Reshaping a nanobody against a DUF2288 protein

The target was a DUF2288 domain-containing protein from the bacterium Ectothiorhodospira, and the sequence used may be just one domain of it. Its binding site spanned helices, strands and loops, mixing hydrophobic side chains with charged ones and exposed backbone.

Target sequence: MQQDPAALRAHLQGEMGVITWPELQTHFARGALLAVTDSLDLLDVAMALVRDDRDTVEDWLRSGTLRQPGIEHARDWETRRPRFQAVVVAPWVLVKESAH

Starting nanobody: EVQLVESGGGLVQPGRSLTLSCAASGFTISGYTMGWYRQAPGKQRELVALILLGITRYADSVKGRFTISRDNAKNSIYLQMNSLRPEDTALYYCAKISASPGSSSGEAEVYWGQGTQVTVSS

Positions are numbered sequentially along each chain, without an antibody scheme. All structures and effects on binding were computed from predictions of the interface, and none was measured.

In the starting model, the binder's CDR2 loop lay against the target's L34, L61 and W92, while CDR3 followed target residues V88 to P91 and reached H11, L12 and V50. Each mutant was made from the best design up to that point, the working design, and compared with it.

The first mutant changed S to M at position 100 and P to E at position 101. S100 had shared a backbone hydrogen bond with the target's A90, and P101 had nestled against the target's H11, L12 and V50. The pair was predicted to destabilize the complex and was dropped. No reliable pose emerged, but glutamate's charge may have been ill suited to that largely hydrophobic patch.

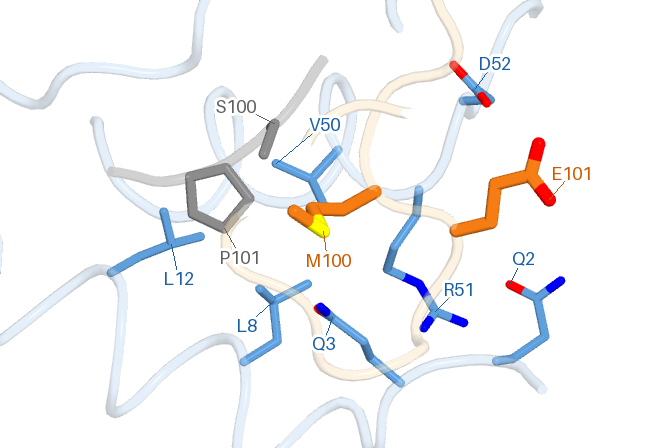
Binder substitutions S100M and P101E overlaid on the earlier pose, with old side chains in gray, new ones in orange, and target residues including L8, L12 and V50 in blue. In every panel, a dashed line is a polar contact in that particular model; the text counts only contacts that most of the models share.

Next came T to I at position 33, I to L at position 55 and R to N at position 57. On the target, T33 had hydrogen-bonded to W92, I55 had touched L34, L61, Q68 and W92, and R57 had lain on G31 and A32 while bonding to the P91 backbone. This mutant came out behind in the prediction. Its placement was uncertain, leaving no contacts to explain why.

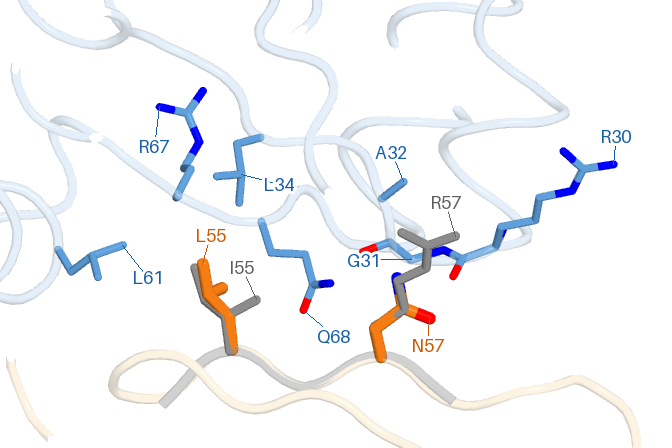
I55L and R57N overlaid on the earlier pose, near the target's G31, A32, L34 and L61.

Changing I to N at position 55 and P to Y at position 101 altered the contacts around the target's L34 and L12, respectively. The result was expected to be a much weaker binder. It could not be placed with confidence, though a polar amide among leucines or a bulky ring in proline's place could each have been costly.

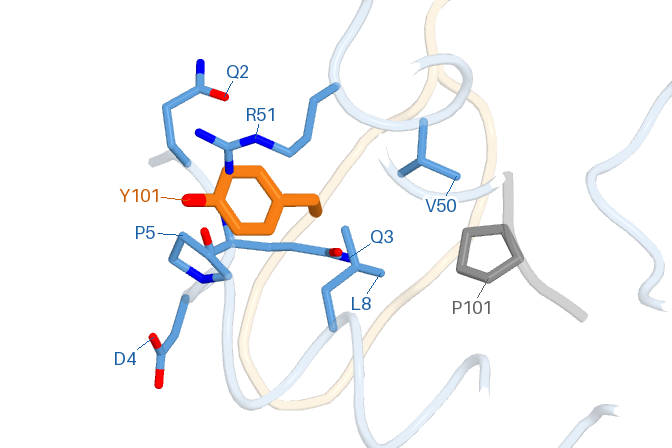
P101Y overlaid on the earlier pose, with the target's Q3, L8 and V50.

Within CDR2, another mutant paired L to F at position 53 with R to M at position 57. L53 had rested on the target's E58 and L61, and R57 had met its G31, A32 and P91. The modelled interface improved, and this became the working design. F53 kept leucine's partners, while M57 exchanged the hydrogen bond for packing against the target's P91 and W92. Added hydrophobic contact probably helped, though neither substitution was tested alone.

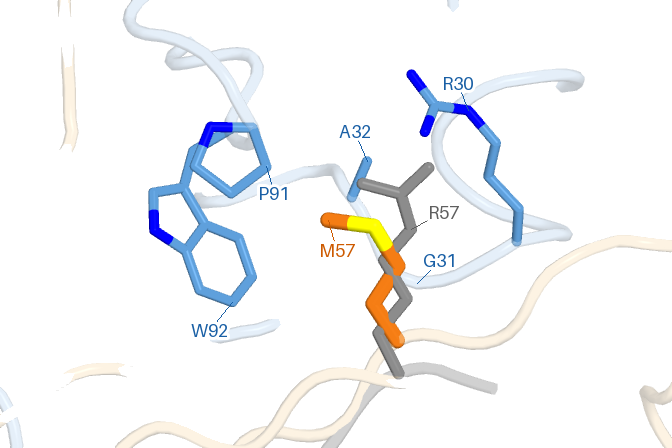
R57M beside the target's G31, A32, P91 and W92.

The following mutant changed G to Y at position 31, A to R at position 99 and S to L at position 100. The old residues had, in turn, grazed the target's R54, touched its L49 and bonded to its A90. The set was predicted to be harmful and was discarded. Y31 leaned on the target's R54, and R99 bonded to its backbone at L49 and A90. However, the pose shifted, L100 had no stable partner, and P101 left the target's H11 and L12, losses that may have outweighed the gains.

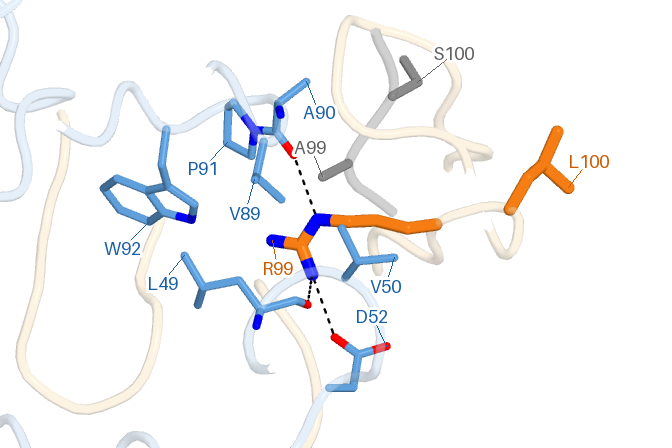
A99R and S100L near the target's L49, V50, V89 and A90, with the old binder overlaid on the new pose.

Then came Y to Q at position 32, L to E at position 52 and A to V at position 99. On the target, Y32 had covered D52 and R54, L52 had met W92, and A99 had met L49. This mutant fell far behind in the prediction, with no dependable pose. Placing a charge against tryptophan was one plausible cause, as were losing the tyrosine ring and crowding position 99.

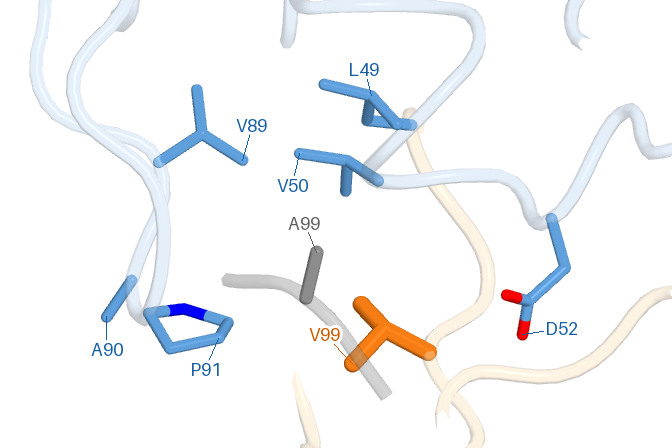
A99V overlaid on the earlier pose, among the target's L49, V50 and A90.

Another combination was T to E at position 33, T to I at position 56 and A to G at position 99. T33 by now only brushed the target's W92, T56 made a backbone hydrogen bond to its Q68, and A99 sat on its L49. These substitutions were predicted to destabilize the complex severely and were not kept. Without a trustworthy pose, a charge near the target's W92 and a floppier CDR3 remained guesses at the cause.

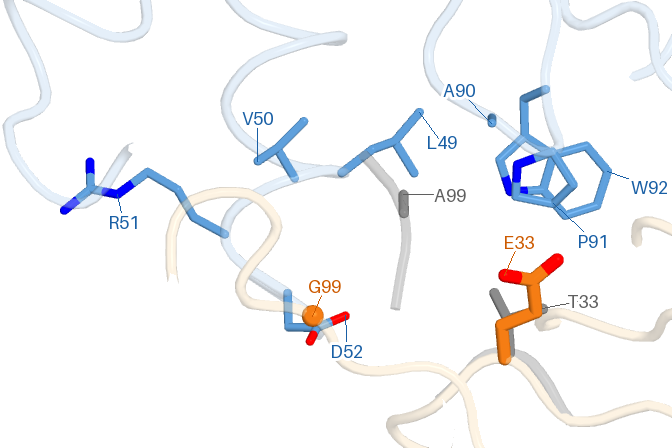
T33E and A99G overlaid on the earlier pose, with the target's L49, P91 and W92.

Y to D at position 58 was tried with P to L at position 101. Y58 had paired backbone to backbone with the target's R30, and P101 had touched its H11, L12 and V50. The modelled interface deteriorated. D58 only grazed R30, L101 traded the target's L12 for L8, and binder residues M57 and A99 lost their hold on the target's P91 and L49. Gains elsewhere, including a restored hydrogen bond from T33, apparently did not compensate.

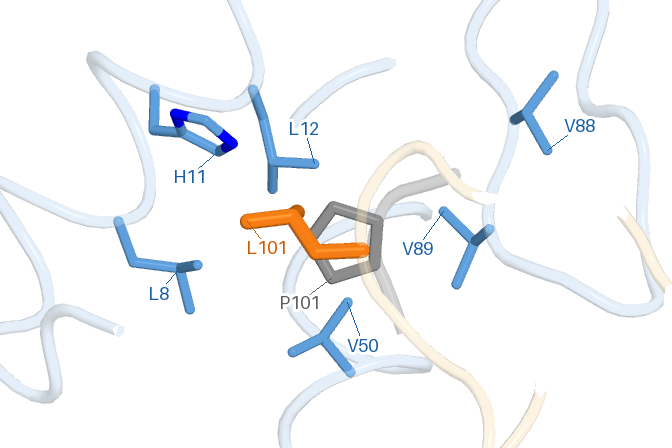
P101L among the target's L8, H11, L12 and V50.

The next mutant carried I to L at position 55, I to V at position 97 and S to L at position 105. I55 had sat among the target's L34, L61, Q68 and W92, I97 had touched its P91, and S105 had lacked a regular partner. The trio was predicted to be helpful and entered the working design. The contacts did not show why: L55 kept the same neighbors, V97 touched more lightly, and L105 made no lasting contact.

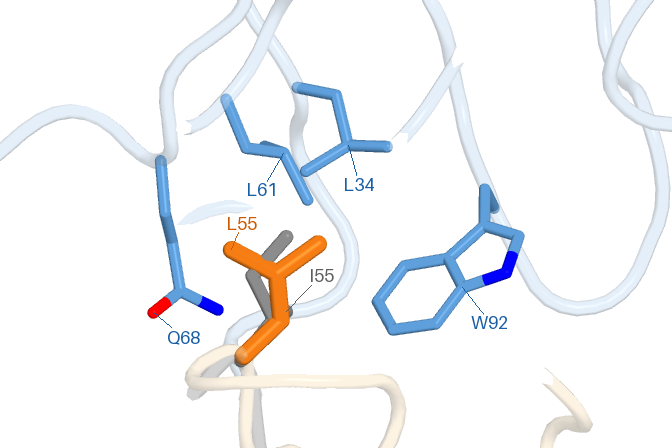
I55L among the target's L34, L61, Q68 and W92.

On this background, L to W at position 50 was combined with T to I at position 56. L50 had leaned on the target's P91, and T56 had bonded to its Q68. A far weaker binder was predicted, and the pair was set aside. The pose was unresolved. Tryptophan may have been too large, although I56 had also appeared in an earlier steep decline.

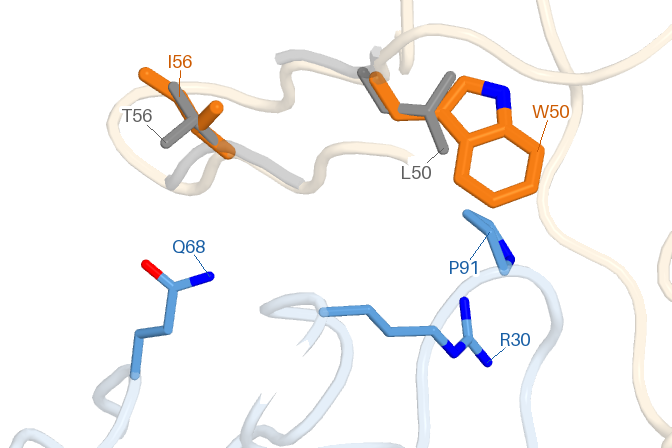
L50W and T56I with the target's R30, Q68 and P91.

Three starting residues were then restored: F to L at position 53, M to R at position 57 and L to S at position 105. F53 had touched the target's E58 and L61, M57 its G31, A32, P91 and W92, and L105 nothing consistently. The modelled interface deteriorated sharply, so the working design stood. R57 bonded to the target backbone at R30 and P91 but did not pack against W92, and the binder's Y58 lost its backbone bond. Hydrophobic packing may have mattered more here than arginine's hydrogen bonds, though the three effects could not be separated.

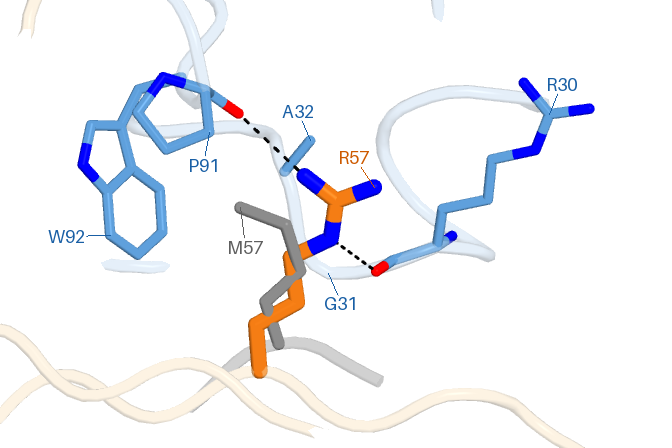
M57R beside the target's R30, G31, A32, P91 and W92.

T to M at position 33 and L to Y at position 105 replaced one residue that skimmed the target's W92 and another with no settled contact. Together they were predicted to be harmful. Yet both made new contacts, M33 with the target's P91 and W92 and Y105 with its A90 and P91, which left the decline unexplained.

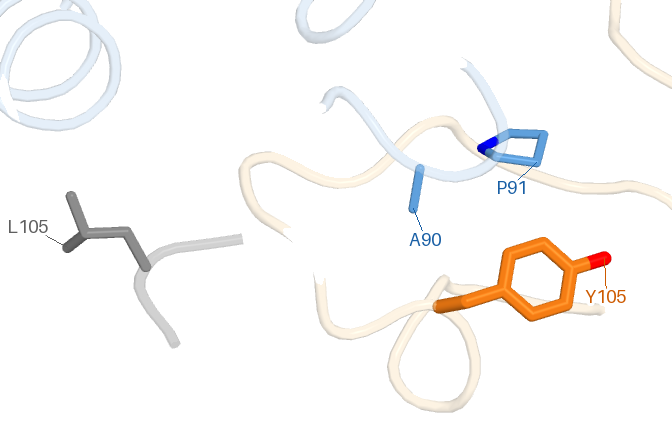
L105Y near the target's A90 and P91, with the old binder overlaid on the new pose.

A related mutant changed T to L at position 33, beside the target's W92, and P to M at position 101, against its H11, L12 and V50. It came out behind in the prediction. L33 reached the target's P91, and M101 added its Q2 and L8, but the binder's A99 slipped off the target's L49. Proline's rigid ring may have shaped CDR3 in a way that methionine could not.

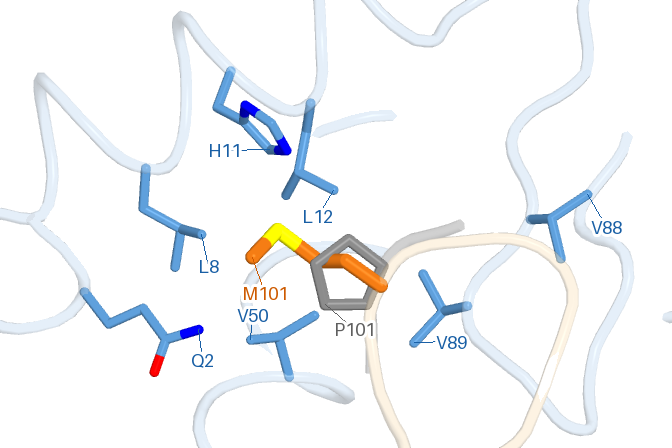
P101M among the target's Q2, L8, H11, L12 and V50.

Next were L to W at position 55, M to L at position 57 and S to I at position 103. L55 had occupied the patch around the target's L34 and L61, M57 had spanned its G31, A32, P91 and W92, and S103 had no stable partner. This mutant was expected to be a weaker binder. W55 reached further, to the target's V57, L66 and R67, while L57 lost the target's P91 and I103 hardly engaged. An oversized ring or the loss of methionine's reach could have been responsible.

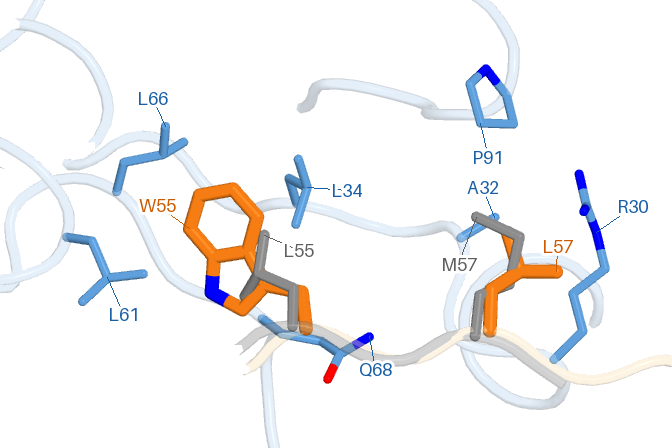
L55W and M57L with the target's A32, L34, L61, L66 and P91.

Y to F at position 58 was paired with S to F at position 98. Y58 had bonded to the target's R30 through its backbone, and S98 had brushed the target's A90. The substitutions were predicted to be harmless but offered no clear gain, so they were not adopted. Both contacts persisted, suggesting that neither hydroxyl was important.

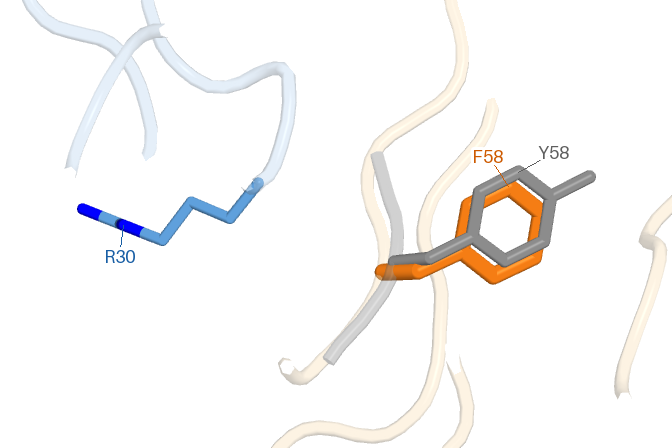
Y58F next to the target's R30.

Another mutant made Y to W at position 32 and L to M at position 50. Y32 had lain against the target's D52 and R54, and L50 against its P91. The pair was predicted to destabilize the complex. The new side chains kept the same partners, so the contacts gave no reason.

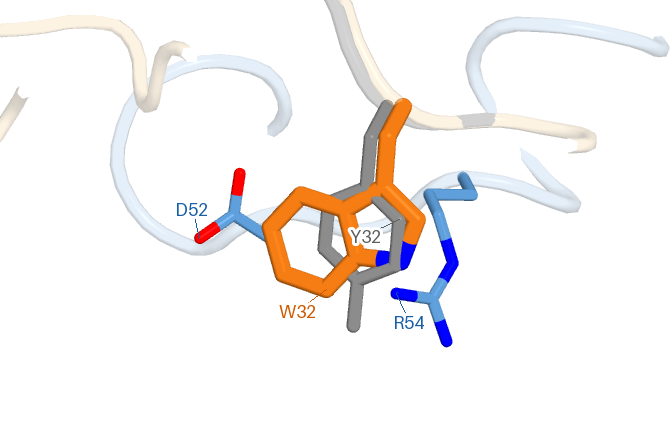
Y32W beside the target's D52 and R54.

Further along CDR3, E to D at position 107 and E to Q at position 109 altered two residues with no persistent target contact. This mutant came out ahead in the prediction and became the working design. Neither new residue settled on the target, but the binder's G102 gained a backbone hydrogen bond with the target's A90. A shorter side chain or reduced negative charge may have helped indirectly, by adjusting the loop.

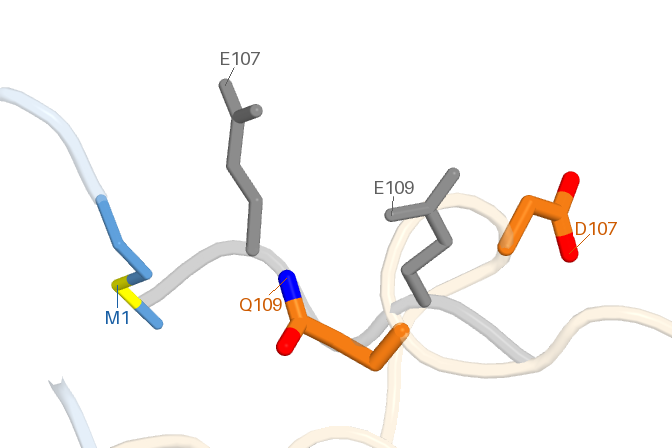
E107D and E109Q, shown with the target's M1.

Then S to A at position 100 was combined with P to Y at position 101. S100 had bonded to the target's A90, and P101 had rested on its H11, L12 and V50. The pair was predicted to be very harmful and was dropped. A100 kept its backbone bond, and Y101 reached the target's M1, Q3 and L8 while leaving V50. The binder's G102, however, lost its bonds to the target's V88 and A90, again suggesting that proline held the loop in register.

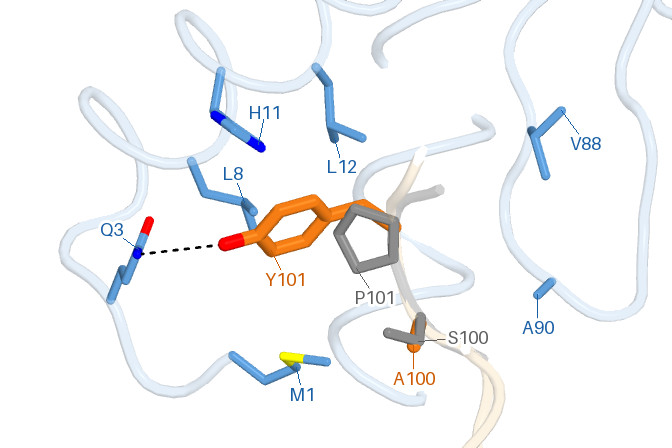
S100A and P101Y with the target's M1, Q3, L8, H11, L12, V88 and A90.

The best design overall therefore carried F53, L55, M57, V97, L105, D107 and Q109. Its interface was confidently modelled, with L105 now resting on the target's A90, and it was expected to be a far stronger binder than the starting nanobody.

Final sequence: EVQLVESGGGLVQPGRSLTLSCAASGFTISGYTMGWYRQAPGKQRELVALILFGLTMYADSVKGRFTISRDNAKNSIYLQMNSLRPEDTALYYCAKVSASPGSSLGDAQVYWGQGTQVTVSS

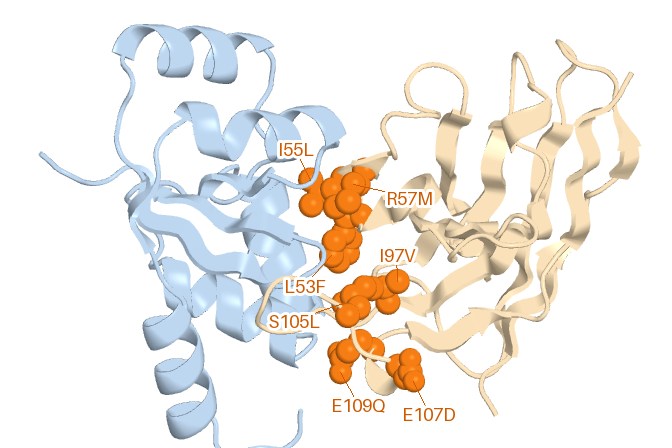
The whole final complex, with the target in pale blue, the binder in pale orange and side chains that differ from the start as orange spheres.

Against this target, the predictions favored a hydrophobic face around CDR2. Binder residues L50 and L52 met the target's P91 and W92, aromatic F53 lay on the helix bearing its E58 and L61, and medium-sized L55 sat by its L34. Flexible M57 bridged the target's G31 and A32 to its P91 and W92. Nearby, the binder's Y32 covered the target's D52 and R54, while T56 and Y58 supplied backbone hydrogen bonds, with phenylalanine also tolerated at 58.

In CDR3, the predictions favored a small alanine at 99, proline at 101, and S100 and G102 pairing with the target backbone, along with the less acidic combination of D107 and Q109. They disfavored every mutant that replaced the binder's T33, A99 or P101, as well as those with tryptophan at 50 or 55, glutamate at 52 or asparagine at 55, although each of these came with other substitutions. Larger side chains often touched more of the target without a predicted benefit, and they are best avoided where they disturb the backbone pairing of CDR3.